# A nanobody against the helical face of a plant SNARE

The surface this nanobody covered was helical and crowded with charge, with glutamates lying beside lysines and arginines and little hydrophobic area between them. It belonged to Novel plant SNARE 13 isoform X4, from Pentapetalae. All structures and binding effects here were model predictions, not experimental findings.

Our target: MATSLQMSPQVEQILGEIRDNFRFLANGFQRLDKIKDSNRQSKQLEELKDKMVECKRLIKEFDREIKDEEGKNPPEVNKQLNDEKQSMIECAGSKARQGAAR

Our starting nanobody: DVQLVESGGGLVQPGGSLRLSCAYSGSISRLDAMDWYRQAPGKERELVAGIYRRVRTGADSTNYADSVKGRFTISRDSAKNTVYLQMNSLKPEDTAVYYCNADFFTSDGEYEYWGQGTQVTVSS

This is the structural model for those sequences.
């Protein structure tokens, strides 16, 4: 029957990219503390910071796309998509604080 | 820092055309999206058009308010660090101060910039 969240292929792709970014960040911060060499640690941190910027840009892209599609969706789908956006914003903030602690 | 400067506003008769420019200073790699907003006297500021670069492909995507679709076109000239709003078939209800707005992302946060605005008046 119906799925729990219906979205266009474009929105679905952007969401997938965001989720990939979150996985990369989570794994990357866990590995960061295990790197003993200061040069390698700094390079890893720079890569994580770049990924964080990419993630924030993807979340904004998600927001723009769901707003562009708002008139095509039932209200309950739009609410679910906005809730997902907010959840991702909160998750990105958590990752940013994790990076700043370093 | 990023600075945004609008130009191209003026007085025009109904049915006329104007081209607004938003020149930005700063690294182009850090400015991925630009929006045009407008605010008429006594009304809230509203989105008119936006242009943003998709992260995966690098291609520009555009969106428009329903009230301007088919009449307005947003475009970007990265070589000139400028975003344009071509406004055709202007109507008196398009009268407003037009602002450009940009979001700027760093690892430290999101920064939002607004231009000072340019007046567009459509009057016979």
């Amino acid at each position: 029957m119906a799925t729990s969240l219906q979205m266009s292929p474009q929105v679905e792709q952007i969401l997938g990219e965001i989720r990939d970014n979150f996985r990369f960040l989570a794994n990357g911060f866990q590995r960061l503390d295990k790197i003993k060499d200061s040069n390698r640690q700094s390079k890893q941190l720079e890569e994580l910071k770049d990924k964080m910027v990419e993630c924030k840009r993807l979340i904004k892209e998600f927001d723009r796309e769901i707003k562009d599609e708002e008139g095509k969706n039932p209200p309950e789908v739009n609410k679910q998509l906005n809730d997902e956006k907010q959840s991702m914003i909160e998750c990105a903030g958590s990752k940013a604080r994790q990076g700043a602690a370093r | 820092d990023v600075q945004l400067v609008e130009s191209g506003g003026g007085l025009v008769q109904p049915g006329g055309s104007l081209r607004l420019s938003c020149a930005y200073s700063g690294s182009i790699s850090r400015l991925d999206a630009m929006d045009w907003y407008r605010q008429a006297p006594g009304k809230e500021r509203e989105l008119v058009a936006g242009i943003y670069r998709r992260v995966r492909t690098g291609a520009d995507s555009t969106n428009y308010a329903d009230s301007v679709k088919g009449r307005f076109t947003i475009s970007r000239d990265s070589a000139k660090n400028t975003v344009y709003l071509q406004m055709n078939s202007l109507k008196p209800e398009d009268t407003a101060v037009y602002y450009c707005n940009a979001d700027f992302f760093t690892s430290d946060g999101e920064y939002e910039y607004w231009g000072q605005g340019t007046q567009v008046t459509v009057s016979s």

We number each chain sequentially, without an antibody scheme. At the outset, the binder's CDR2 faced the target's acidic E17, E61 and E65, while CDR1 and CDR3 met its basic K56, R57, K60 and R64. This sequence was our first working design.

## 1. R54->Q/F105->G/T106->R

Modeling suggested that, upon R54->Q/F105->G/T106->R, the binder lost much of its affinity. Its R54 had formed salt bridges with target E61 and E65, and its F105 had rested against target K56, R57 and K60. Losing both charge and bulk, while adding arginine near those basic residues, may explain why no reliable complex emerged.

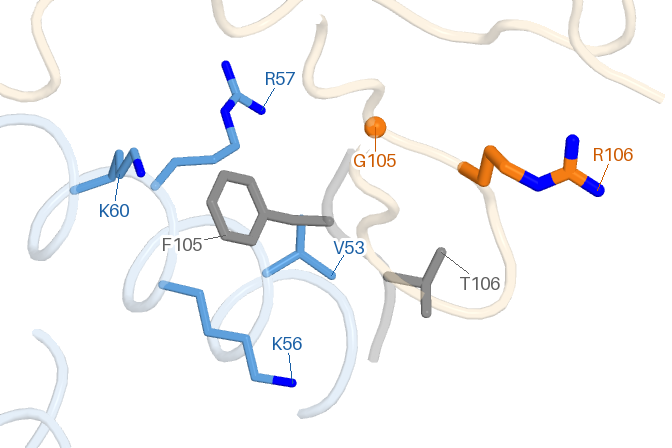
F105->G/T106->R on the earlier pose near target K56, R57 and K60, with old side chains gray, new ones orange and target residues blue. Here and below, any dashes link polar atoms that lie close in one sampled model; some don't hold up in repeat predictions, and the text doesn't count them.

## 2. D35->N/Y52->V/R54->G

D35->N/Y52->V/R54->G left the nanobody a far weaker binder in the prediction. Binder D35 had paired with target R64, and binder Y52 had lain against target E61 and R64 while hydrogen-bonding to E65. With R54 also gone, this patch probably had too few polar partners.

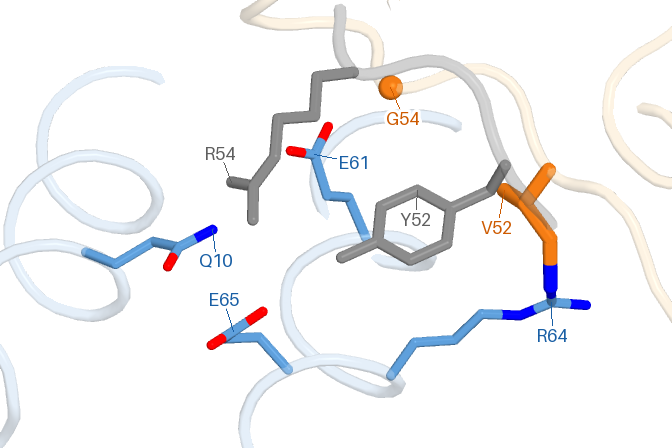
Y52->V/R54->G beside target E61, R64 and E65.

## 3. D35->W/R54->K/V55->H

With D35->W/R54->K/V55->H, the complex was predicted to form far less readily. Binder V55 had nestled among target E54, R57 and L58, where a polar ring may have fitted poorly. Tryptophan also removed the charge that had paired with target R64.

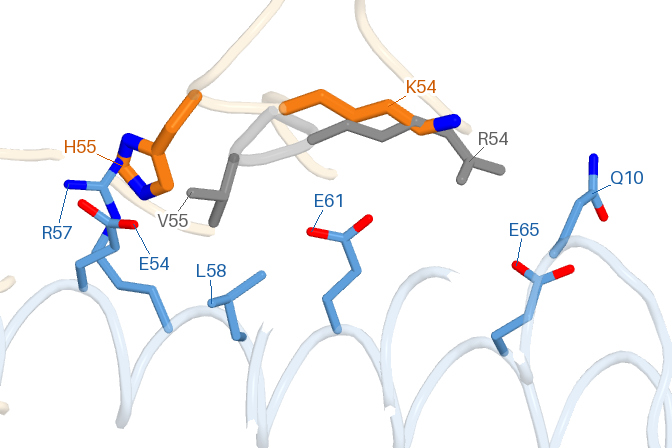
V55->H/R54->K on the earlier pose, with target E54, R57, L58 and E61.

## 4. D32->P/Y52->R/S107->L

Computed binding by the D32->P/Y52->R/S107->L variant trailed far behind that of the working design. Binder D32 had formed a salt bridge with target R57, which proline could not supply. Arginine replaced a ring that had lain against target R64, possibly adding repulsion.

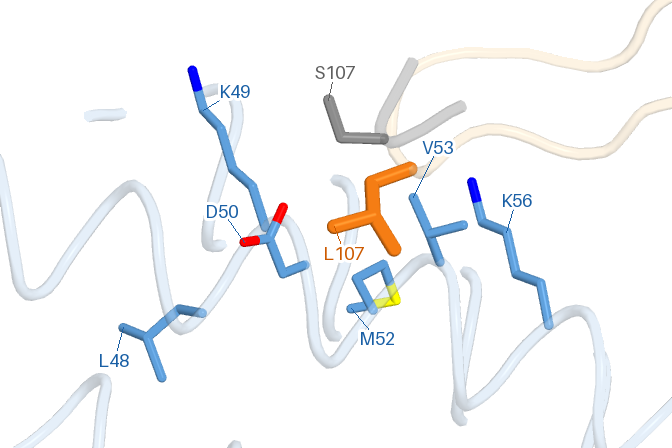
S107->L on the earlier pose, near target K49 and V53.

## 5. Y52->R/F104->L/T106->D

Y52->R/F104->L/T106->D was evaluated for binding, and the prediction was strongly unfavorable. Binder F104 had made no lasting contact, and binder T106 had bonded to target K56 through a backbone hydrogen bond. Suspicion therefore fell again on the lost tyrosine, though a change in CDR3 shape was also possible.

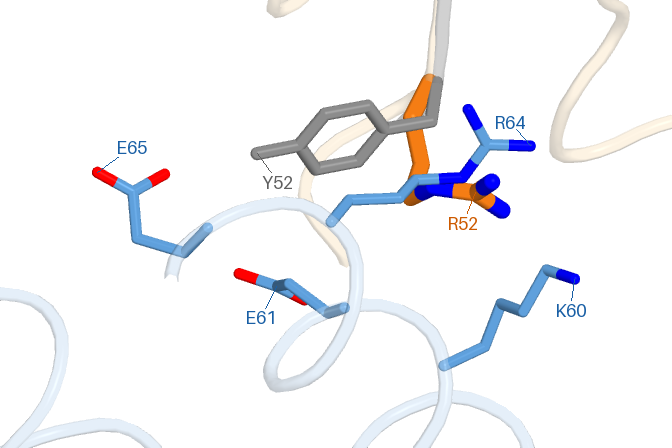
Y52->R on the earlier pose, among target E61, R64 and E65.

## 6. R30->S/Y52->H/R56->S

The binder was changed by R30->S/Y52->H/R56->S, and severe impairment of binding followed in the model. Its R30 had not steadily touched the target, but its R56 had paired with target E17. Serine gave up that charge, and histidine may have been too short to reach target E65.

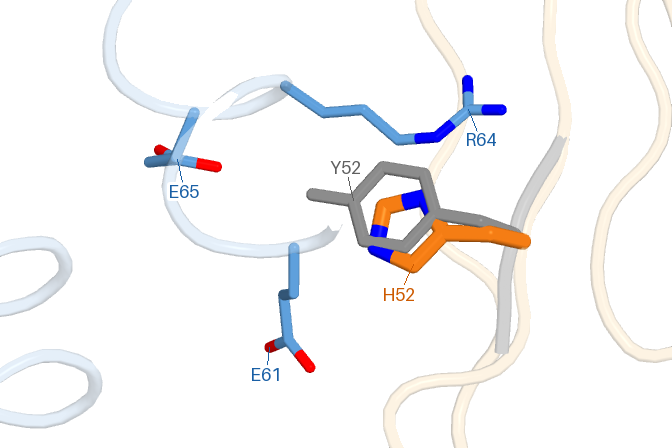
Y52->H on the earlier pose, facing target E61, R64 and E65.

## 7. R54->K/S107->E/G109->W

Modeling suggested that R54->K/S107->E/G109->W cost the binder much of its affinity. Lysine kept the charge but lacked the broad guanidinium group that had engaged target E61 and E65. Binder G109 had only grazed target K56, so tryptophan might instead have crowded or reshaped the loop.

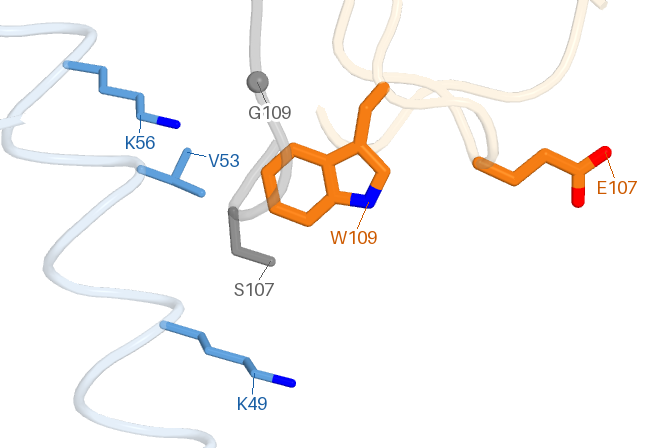
G109->W/S107->E on the earlier pose, near target K49, V53 and K56.

## 8. R54->K/F105->W/D108->V

R54->K/F105->W/D108->V made the nanobody a much weaker predicted binder. Lysine again stood in for the arginine that had bridged two target glutamates. In CDR3, a larger ring and the loss of an acid near target K56 offered other possible causes.

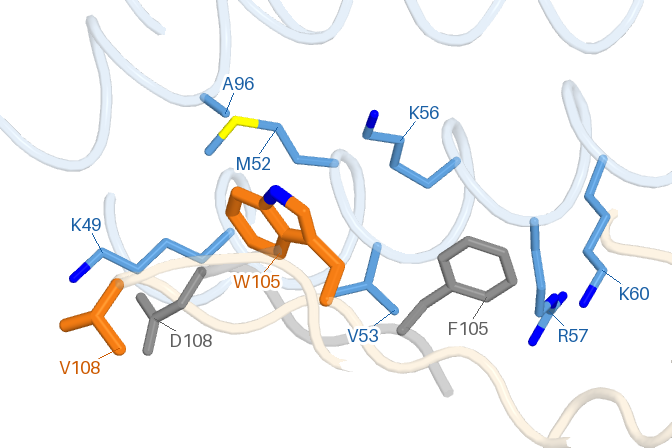
F105->W/D108->V near target V53, K56, R57 and K60.

## 9. D32->E/Y52->F/D108->N

After D32->E/Y52->F/D108->N, the complex was expected to form much less readily. Phenylalanine lacked the hydroxyl for bonding to target E65, and glutamate lengthened the partner of target R57. That such mild edits cost so much hinted at a demanding geometry, which the contacts did not fully explain.

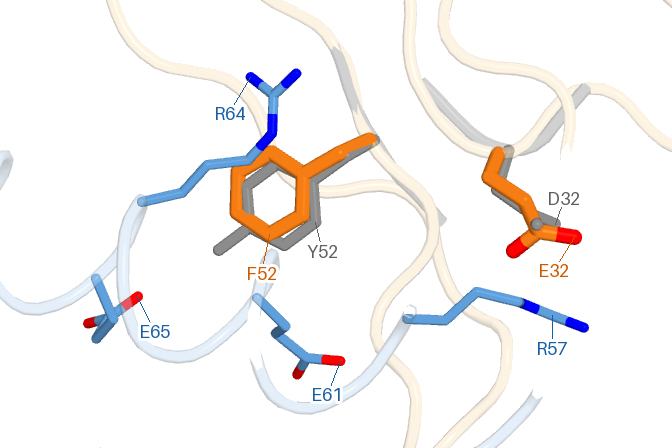
Y52->F/D32->E on the earlier pose, with target R57, E61, R64 and E65.

## 10. V55->L/F105->V/T106->Q

Predicted binding by the V55->L/F105->V/T106->Q variant far surpassed that of the working design. Binder L55 kept valine's contacts with target E54, R57 and L58 and its backbone hydrogen bond to E61, perhaps filling the space better. Binder V105 retained the ring's neighbors and added target V53, a suitable hydrophobic partner. Binder Q106 gave up the hydrogen bond to target K56 and merely brushed V53.

Elsewhere, binder R54 gained contact with target I14 and a salt bridge to E17, binder Y52 settled against target E65, and binder S107 left target K49. No single edit could be credited, and all three were carried forward as the working design.

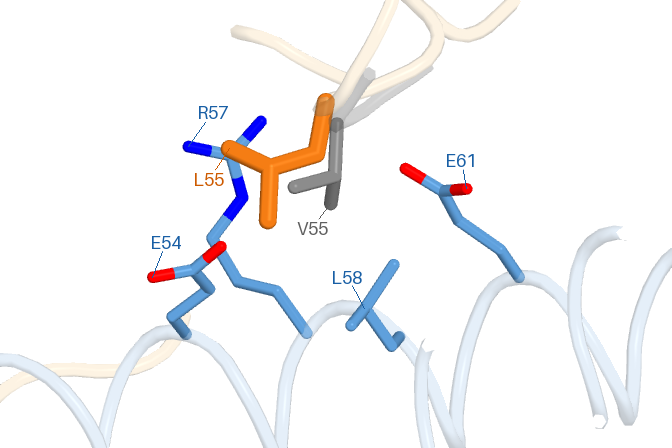
V55->L among target E54, R57, L58 and E61.

## 11. A33->Q/L55->Y/V105->I

We evaluated A33->Q/L55->Y/V105->I, and the computed effect on binding was strongly unfavorable. Tyrosine may have been too bulky for leucine's place beside target R57 and L58. Binder A33 had scarcely reached target R64, and with no dependable pose we could not judge the glutamine or the isoleucine.

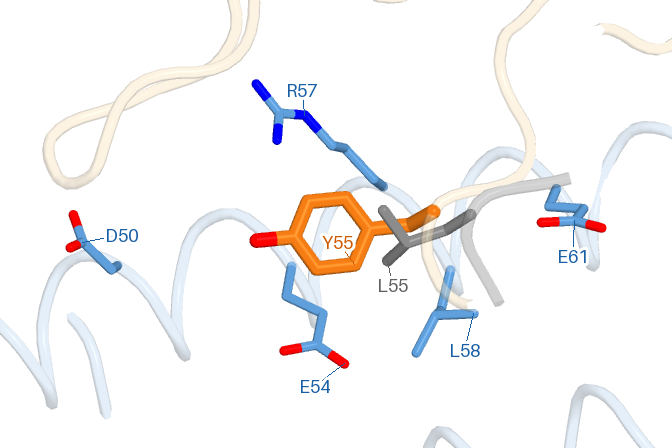
L55->Y beside target E54, R57 and L58.

## 12. A33->W/R56->K/D103->N

The binder was changed by A33->W/R56->K/D103->N, and enhanced binding followed in the model. Where alanine had hardly touched, binder W33 spread across target R57, K60, E61 and R64, whose long side chains can cradle an aromatic ring. Binder K56 exchanged the salt bridge with target E17 for one with E54 and reached L58, despite approaching the like-charged K51. Binder N103 still touched target K60, without the salt bridge.

Binder R53 gained a backbone hydrogen bond to target R57, and binder N63 engaged target R64 and E65, while binder V105 let go of target R57 and K60. The tryptophan was a plausible but unproven source of the gain. These edits all joined the working design.

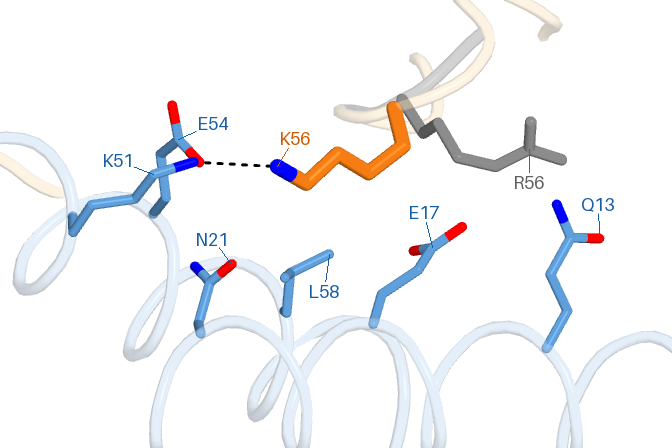
R56->K near target E17, K51, E54 and L58.

## 13. D32->G/G50->P/K56->R

Modeling suggested that, upon D32->G/G50->P/K56->R, affinity fell sharply. Arginine had served at binder position 56 before, making it a less likely cause. More probably, the lost salt bridge to target R57 mattered, or proline distorted the base of CDR2.

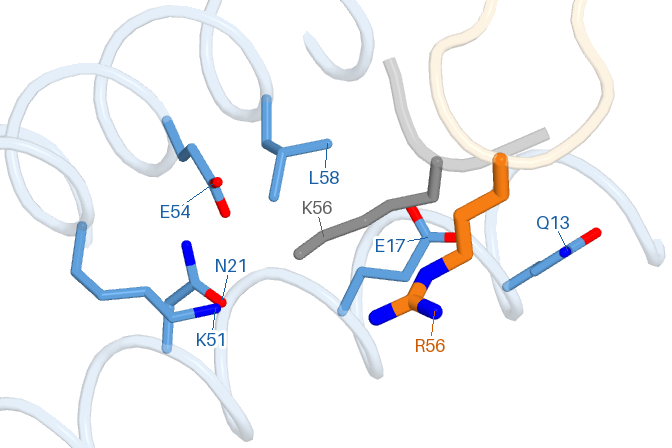
K56->R on the earlier pose, near target E17, K51 and E54.

## 14. R53->E/R54->N/N103->D

R53->E/R54->N/N103->D left us with a far weaker predicted binder. Aspartate at binder position 103 had been tolerated earlier. The other edits stripped positive charge from CDR2, including the partner of target E17 and E61, which seemed the likelier explanation.

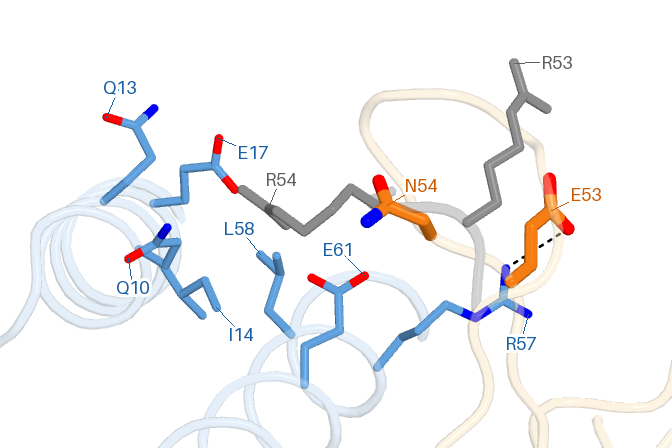
R54->N/R53->E near target I14, E17, R57 and E61.

## 15. Y52->N/R54->H/L55->F

With Y52->N/R54->H/L55->F, the modeled complex formed far less readily. All three binder positions had contacted target E61. Asparagine and histidine were probably too short to preserve that network, and phenylalanine put another ring where aliphatic side chains had fitted.

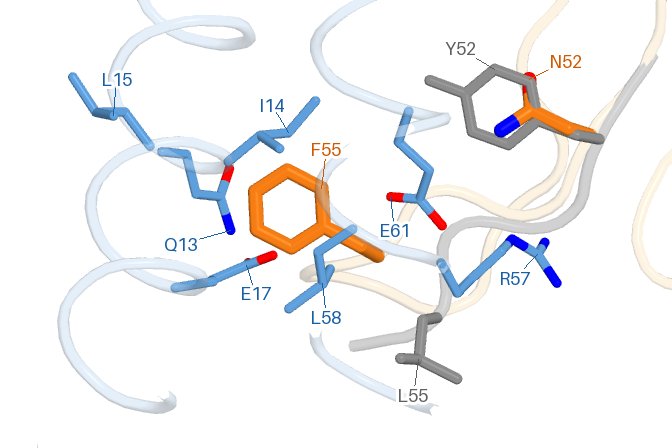
L55->F/Y52->N on the earlier pose, with target R57, L58 and E61.

## 16. R53->W/K56->N/S107->I

Computed binding by the R53->W/K56->N/S107->I variant fell far short of the working design's. Binder K56 had paired with target E54, and binder S107 had only skimmed target V53. Removing two positive charges from the loop facing the target's glutamates may have been the main cost.

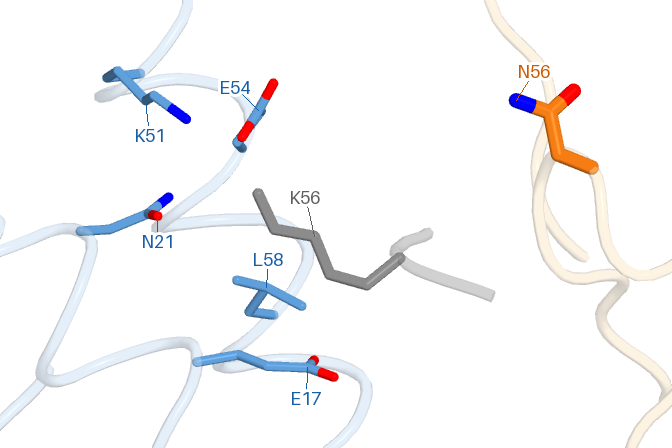
K56->N on the earlier pose, near target E17, K51 and E54.

## What this target wants from a binder

Design 12 was the best overall, with a confidently modeled interface and predicted binding far better than the start. It carried A33->W/V55->L/R56->K/D103->N/F105->V/T106->Q.

Its sequence: DVQLVESGGGLVQPGGSLRLSCAYSGSISRLDWMDWYRQAPGKERELVAGIYRRLKTGADSTNYADSVKGRFTISRDSAKNTVYLQMNSLKPEDTAVYYCNANFVQSDGEYEYWGQGTQVTVSS

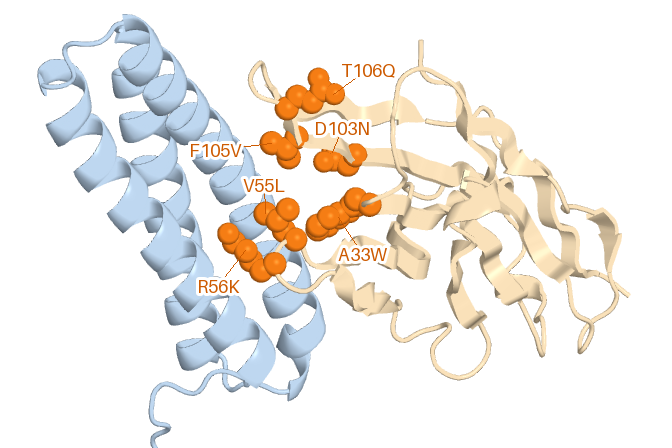
The whole final complex, with the target pale blue, the binder pale orange and side chains changed from the start as orange spheres.

Because edits always came in groups, these preferences are inferences. In the binder's CDR2, the predictions favored Y52 against target E61, R64 and E65, R54 pairing with target E17 and E61, an aliphatic leucine at 55 beside target L58, and a positive charge at 56. In CDR1, they favored D32 and D35 opposite target R57 and R64, with W33 lying across the side chains between them. In CDR3, a compact valine at 105 suited target V53 and K56, and a neutral residue at 103 was acceptable. Framework S61 and N63 added hydrogen bonds around target E65.

The predictions argued against replacing binder Y52 or R54, even conservatively, against rings at 55, and against removing the CDR1 acids or the positive charges of CDR2. They favored keeping that charge pattern and fitting hydrophobic side chains around it.